Student: The target is a pyridoxamine 5'-phosphate oxidase family protein from Methanonatronarchaeia: MARLTDELMEFMENNPAELATADKDGVPHVAPKGSVVVVDEDTIAYAEMYPEGRSAQNVRETGKAAVSIVDYPNQKAYMIRGDAELKDEGDSYKKIVEVIEQLPVDLPTPKYAGIIRIKEVINHSVGPEAGEKI

The starting binder is a nanobody, numbered sequentially rather than by an antibody scheme: EVQLVESGGGLVQAGGSLRLSCAASGFKRSILLTTWYRQAPGKEREWVAAIFFDGALFYADSVKGRFTISRDNSKNTVYLQMNSLKPEDTAVYYCNVFTLGVSGSISNYWGQGTQVTVSS

Predicted starting complex, target first:
């Protein structure tokens, strides 16, 4: 079972993330996610502000998602993929809502949290470790 | 080193336009929200427009239809296009950035501000 290490969590803390999803026909969609948080060593979450958007539709259709995290100056990158779902309740959802509610503007409460249960972590860094699973 | 640099302020007649820029550099964390605030003399600082990381846009009622916030990711710059300016828009305009850590912690950063003066 793939798990987040302390080193990967620190990497994620310092670098932006992109969310990848696909529909039933395999058509991909990629969107930036500034709201990715670690729930525990095998679970990450993000705010889903657009319940009728492409990423949300894809997760509902296929139950899969991946996140790419890249540090271009240091030529390091990781992909995290897993089973995904949208939830409007539970601890992961509550954590996401608490984050959004701290912001100073009147944002709508997120309809869902996107929750990814990690199945695979791949090193995408430039170098001899490219493609290695963690 | 995190830096937020505002520019584009100045003196303009009522009904005129200005474009403010907020150039961000040195951020290591994902930017969650970029917000323009303003503060008129003797008033509390208030937000006027914001852009969420996913592109969602938010406006205070006092500026809806007149102000437009936008982002150029290639330049790490957020803009505020201010049209149909009124004397009551006179203020120092500040750029603010919120970042989110993977633990769920939030940090925020402020620029130094740029003066906008609208004459009647």
């Amino acid at each position: 079972m793939a798990r987040l290490t302390d080193e990967l969590m620190e990497f994620m803390e310092n670098n932006p993330a992109e969310l990848a999803t696909a529909d039933k026909d395999g058509v991909p969609h990629v969107a930036p996610k500034g709201s990715v948080v670690v729930v525990d060593e095998d679970t990450i979450a993000y705010a889903e502000m657009y319940p009728e958007g492409r990423s949300a539709q894809n997760v509902r259709e296929t139950g899969k998602a991946a996140v790419s995290i890249v540090d271009y100056p240091n030529q390091k990158a990781y992909m995290i993929r897993g089973d995904a779902e949208l939830k409007d309740e539970g601890d992961s959802y509550k954590k996401i809502v608490e984050v959004i509610e701290q912001l100073p503007v009147d944002l709508p409460t997120p309809k869902y949290a996107g929750i990814i249960r990690i199945k695979e972590v791949i090193n995408h860094s430039v170098g001899p470790e490219a493609g290695e699973k963690i | 080193e995190v830096q937020l640099v505002e520019s584009g302020g100045g003196l303009v007649q009522a009904g005129g336009s200005l474009r403010l820029s907020c150039a961000a550099s040195g951020f290591k964390r994902s930017i969650l929200l970029t917000t323009w605030y303003r503060q008129a003399p003797g008033k509390e600082r208030e937000w006027v427009a914001a852009i969420f990381f996913d592109g969602a846009l938010f406006y205070a009622d006092s500026v809806k239809g007149r102000f437009t916030i936008s982002r150029d990711n290639s330049k790490n710059t957020v803009y505020l296009q201010m049209n149909s300016l009124k004397p009551e828009d006179t203020a120092v305009y500040y750029c603010n950035v919120f970042t989110l850590g993977v633990s769920g912690s939030i940090s925020n950063y402020w620029g130094q501000g740029t003066q906008v003066t609208v004459s009647s």

How does it sit?

Tutor: Its CDR1 lies along target E13 to N15 and G34 to S35. CDR2 covers target P32 to S35, M49 and Y50, while CDR3 reaches M12, V38 and V99. All three loops, plus framework Y37 and W47, meet the target's largely hydrophobic stretch from V99 to P108. Every structure and binding outcome here is computed, not measured.

Student: With that as the reference, what do K28L, D54N and A56F do?

Tutor: Predicted binding is essentially unchanged. In CDR2, N54 hydrogen-bonds to target Y50 and F56 packs against it. But CDR1 position 28 lets go of target N14 and N15, and binder R29 loses its salt bridge to target E13. Gains and losses may cancel, and the reference stays.

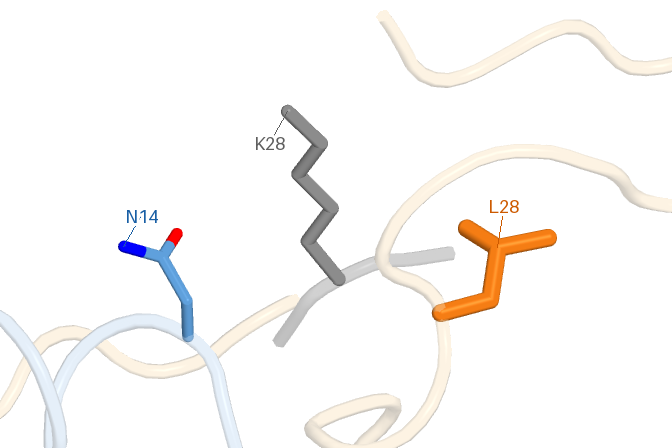
K28L beside target N14, with the old side chain gray, the new one orange and the target blue. Here and below, any dashes link polar atoms that lie close in one sampled model; the text goes by what most predictions agree on, which may be fewer bonds.

Student: What about F53A, G101L and G104P?

Tutor: This candidate is predicted to diminish binding. The ring at 53 spans target P32 to S35, whereas alanine keeps only P32. In CDR3, L101 reaches target V99, I100 and L103, but P104 finds no lasting partner. The binder shifts, perhaps to accommodate bulk replacing glycine.

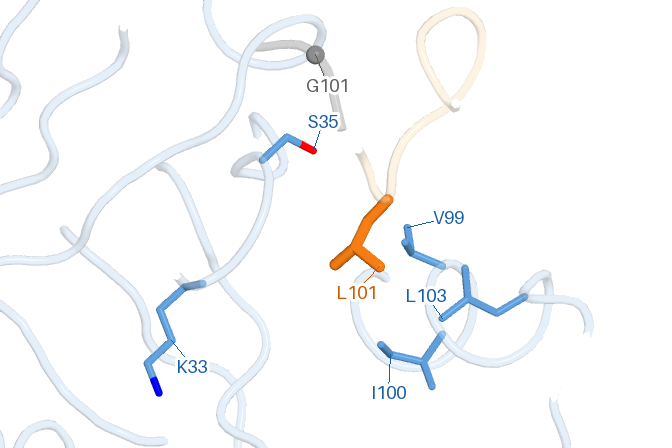
G101L near target S35, V99, I100 and L103, with the old binder laid onto the new pose.

Student: And L32F with D54E?

Tutor: The calculation shows no real preference. F32 adds target G34, V99 and I100 to leucine's contacts, and E54 gains a backbone hydrogen bond with target Y50. Binder L33 loses target V105, but the contacts don't clearly explain the tie. Neither swap is kept.

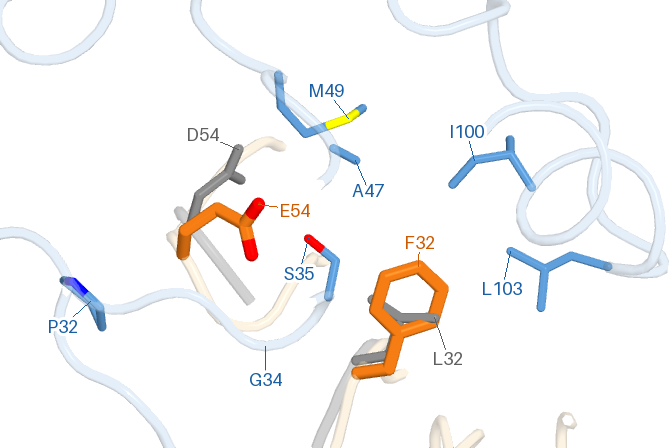
L32F and D54E among target G34, S35, M49, I100 and L103.

Student: How do F53L, L100A and I106V fare?

Tutor: They are predicted to stabilize the complex greatly, and become the reference. All three side chains shrink. L53 keeps target P32 and K33, A100 gives up most of its packing, and V106 still meets target V99 and Q102, adding a backbone hydrogen bond to Q102. Binder R29 trades its salt bridge for hydrogen bonds to the backbone of target M12 and V36. Less bulk may let the loops settle better, though no swap can be credited alone.

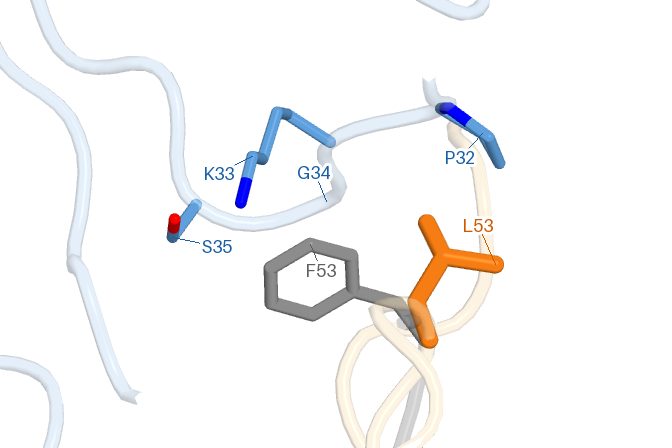
F53L beside target P32, K33, G34 and S35.

Student: What follows from L32F, S105Y and V106A?

Tutor: The calculation strongly disfavors them, and cannot place the binder reliably. In the reference, V106 rests on target V99 and Q102, so alanine may remove useful packing. F32, tolerated earlier, could also fit this reference less well.

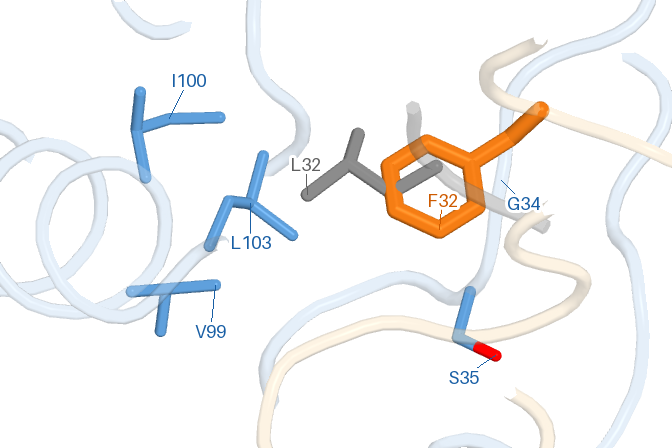
L32F near target G34, S35, V99, I100 and L103.

Student: What of S30P, F52W and G104I?

Tutor: A large predicted destabilization, with no trustworthy binding arrangement. Binder F52 normally nestles among target M49, I100, L103 and L107, where tryptophan may be too big. Isoleucine could also disturb binder G104's backbone hydrogen bond to target Q102, and proline constrains CDR1.

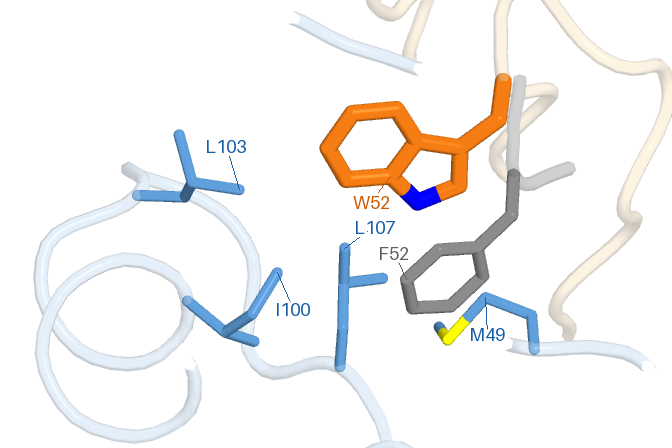
F52W among target M49, I100, L103 and L107.

Student: And L32I, F52D and G101A?

Tutor: These are predicted to diminish binding sharply. D52 loses all the phenylalanine's packing, plausibly because a carboxylate suits that greasy patch poorly. I32 keeps target G34 but loses S35, while A101, like glycine, only grazes the target. Binder R29 swaps its backbone bonds for the earlier salt bridge.

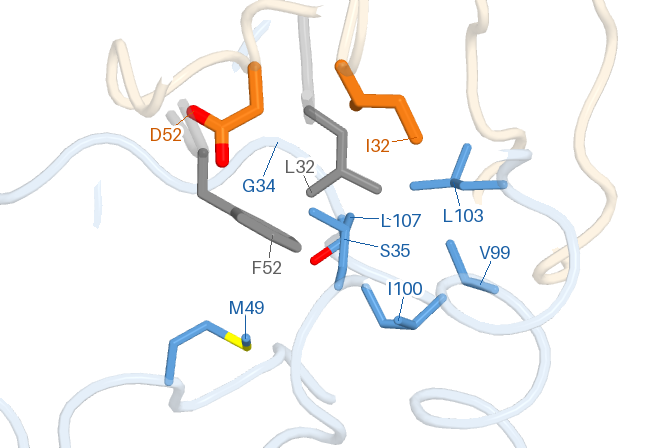
L32I and F52D near target G34, S35, M49, I100 and L107.

Student: How about L32V, F58V and G101Y?

Tutor: This candidate is heavily disfavored by the calculation, and its placement is uncertain. Valine may fall short of target L107 and P108, which binder F58 covers. Tyrosine may crowd the spot where binder G101 skims target E13, V36 and V37.

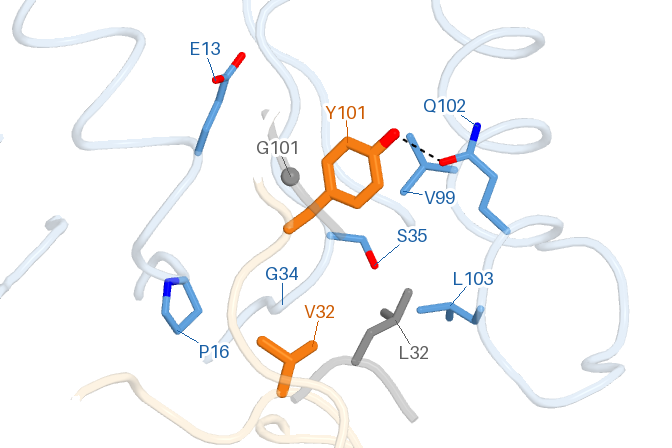
G101Y and L32V near target E13, G34, S35, V99 and L103.

Student: What happens with L32N and F52L?

Tutor: The pair is predicted to destabilize the complex severely, leaving no dependable model. Asparagine puts a polar group where leucine packs against target G34 and S35, and position 52 loses its ring. This candidate cannot separate those effects.

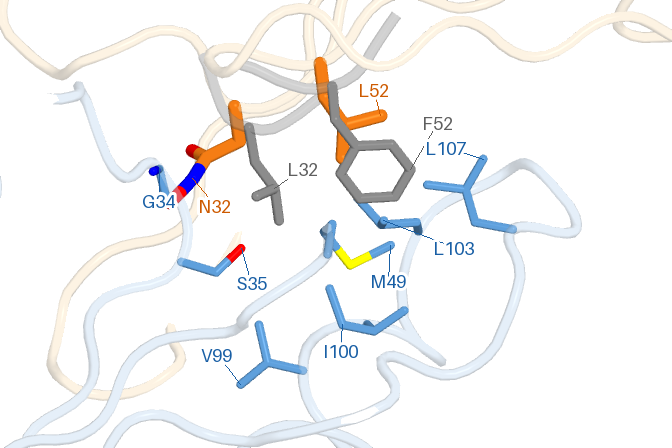
L32N and F52L near target G34, S35, M49, I100 and L107.

Student: And S30H, D54E and S105R?

Tutor: They are predicted to boost binding, and all three enter the reference. Where serine only brushes the target, H30 packs against P16 and P32 and hydrogen-bonds to E18 and the A17 backbone. E54 keeps aspartate's salt bridge to target K33 and adds contacts with Y50, though it remains near negatively charged E48. R105 hardly meets the target. Histidine's new contacts are a plausible cause, but are not isolated.

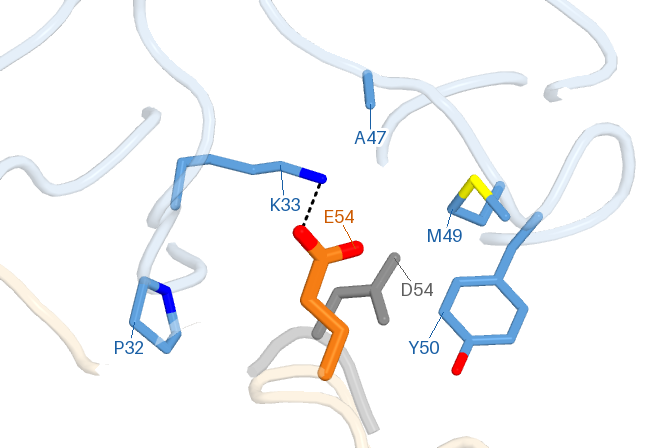
D54E near target P32, K33, M49 and Y50.

Student: What do L53F, G104D and V106E give?

Tutor: Predicted binding diminishes drastically, and no convincing complex emerges. E106 brings charge to a site beside hydrophobic target V99, D104 replaces a glycine whose backbone bonds to target Q102, and F53 restores bulk by target P32 and K33. Any could contribute.

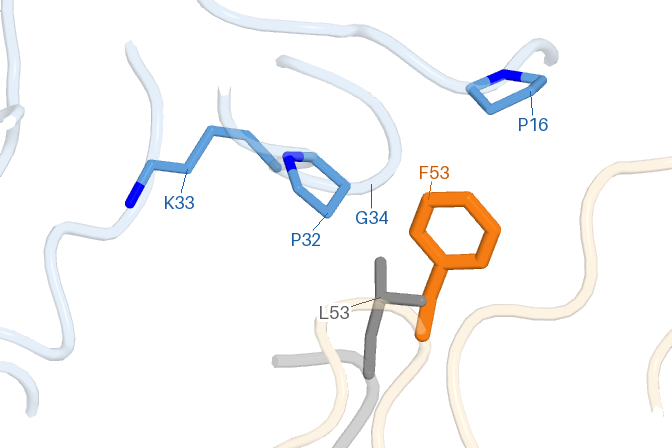
L53F near target P16, P32, K33 and G34.

Student: What about L33I, F52Y and G55L?

Tutor: The calculation is about neutral, so the reference stands. Y52 keeps target M49 and L107 and adds I100, while I33 keeps target L103 and P104 but loses V105. L55 merely grazes target Y50, as glycine does.

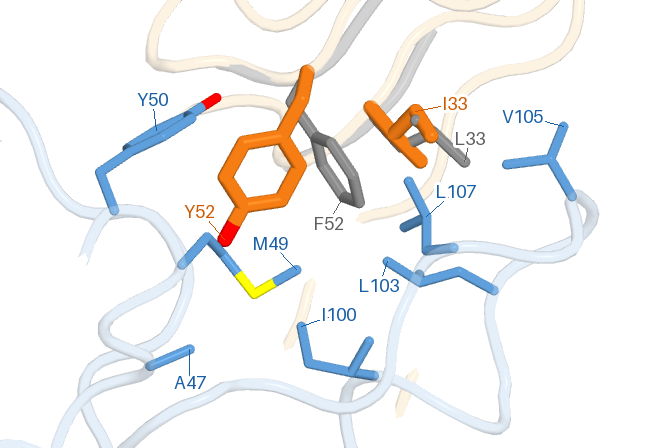
F52Y and L33I among target M49, I100, L103, V105 and L107.

Student: And H30Y, F52Y and G55Y?

Tutor: Predicted stability holds level, and none is adopted. Y30 retains packing on target P16 and P32 and the hydrogen bond to E18, but loses the bond to A17. Either polar ring seems to suit that site. Y52 matches phenylalanine's contacts, and Y55 adds almost nothing.

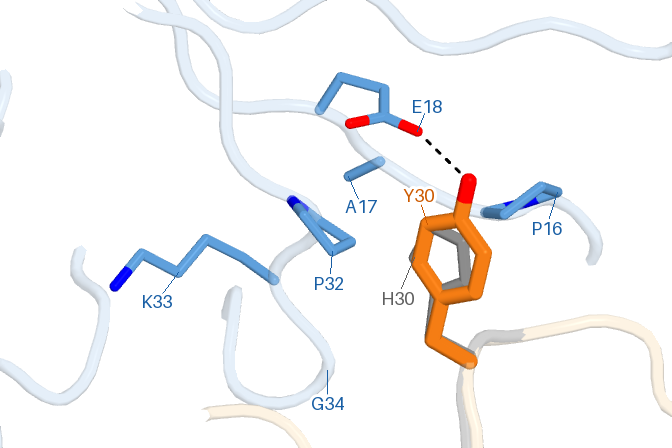
H30Y beside target P16, A17, E18 and P32.

Student: How do L33I, F52L and G101S compare?

Tutor: They neither boost nor diminish predicted binding appreciably, and are not kept. L52 holds target L107 but loses M49, I33 meets target L103 and L107, and S101 stays marginal. So a ring at 52 is not essential here. That casts suspicion on L32N in the earlier pair, although the reference has since changed.

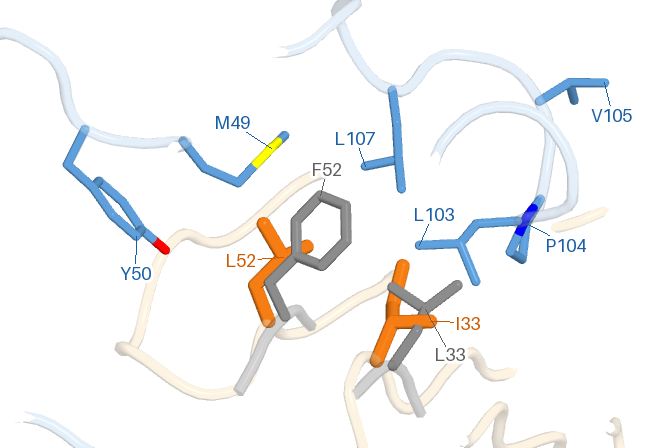
L33I and F52L near target M49, L103, V105 and L107.

Student: What comes of L53E and F98N?

Tutor: The calculation favors this candidate, which becomes the reference. E53 gives up leucine's packing on target P32, but forms a salt bridge with K33 and hydrogen bonds to the G34 and S35 backbone and the S35 side chain. A carboxylate plausibly suits this loop's positive charge and hydrogen-bond donors. In CDR3, N98 still contacts target L103 and P104, and may share the credit.

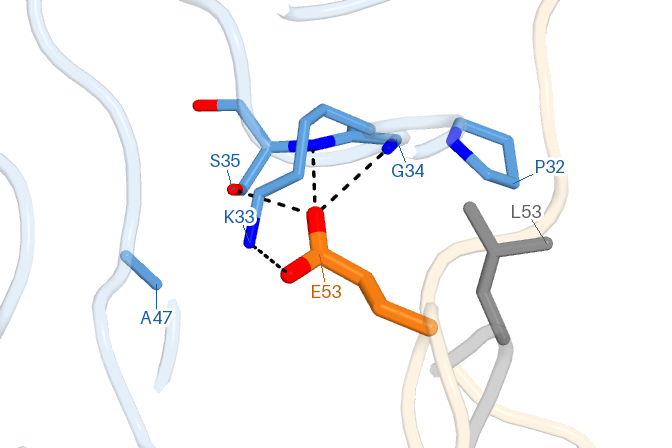
L53E beside target P32, K33, G34 and S35.

Student: Which design is best overall?

Tutor: That one, carrying S30H, F53E, D54E, F98N, L100A, S105R and I106V. It has a confidently modelled interface and is predicted to stabilize the complex far more than the start: EVQLVESGGGLVQAGGSLRLSCAASGFKRHILLTTWYRQAPGKEREWVAAIFEEGALFYADSVKGRFTISRDNSKNTVYLQMNSLKPEDTAVYYCNVNTAGVSGRVSNYWGQGTQVTVSS

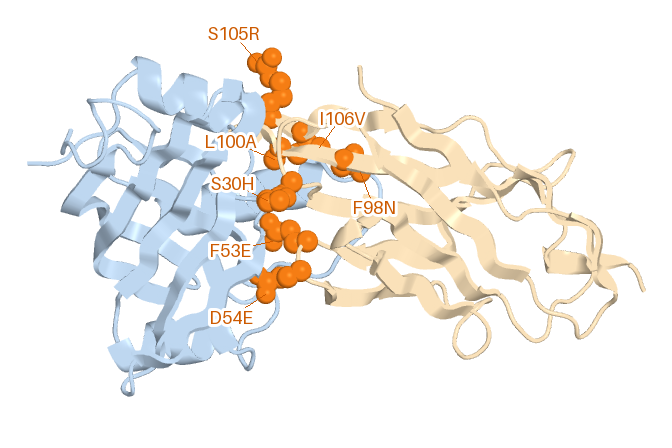
The final complex, with the target pale blue, the binder pale orange and side chains differing from the start as orange spheres.

Student: So what does this target want?

Tutor: The predictions favor hydrophobic side chains at binder 32, 33, 52 and 58, facing target M49 and the stretch from I100 to P108. In CDR3, they favor valines at 102, against target M12 and V38, and at 106, against V99 and Q102, alongside a small residue at 100. Polar contacts complete the interface: binder R29 bonding to target backbone, histidine or tyrosine at 30 reaching target E18, and acids at 53 and 54 pairing with target K33.

They argue against charge at binder 52 or 106, asparagine at 32, bulk at 101 and replacing glycine 104. Those swaps all come bundled with others, so each warning is an inference.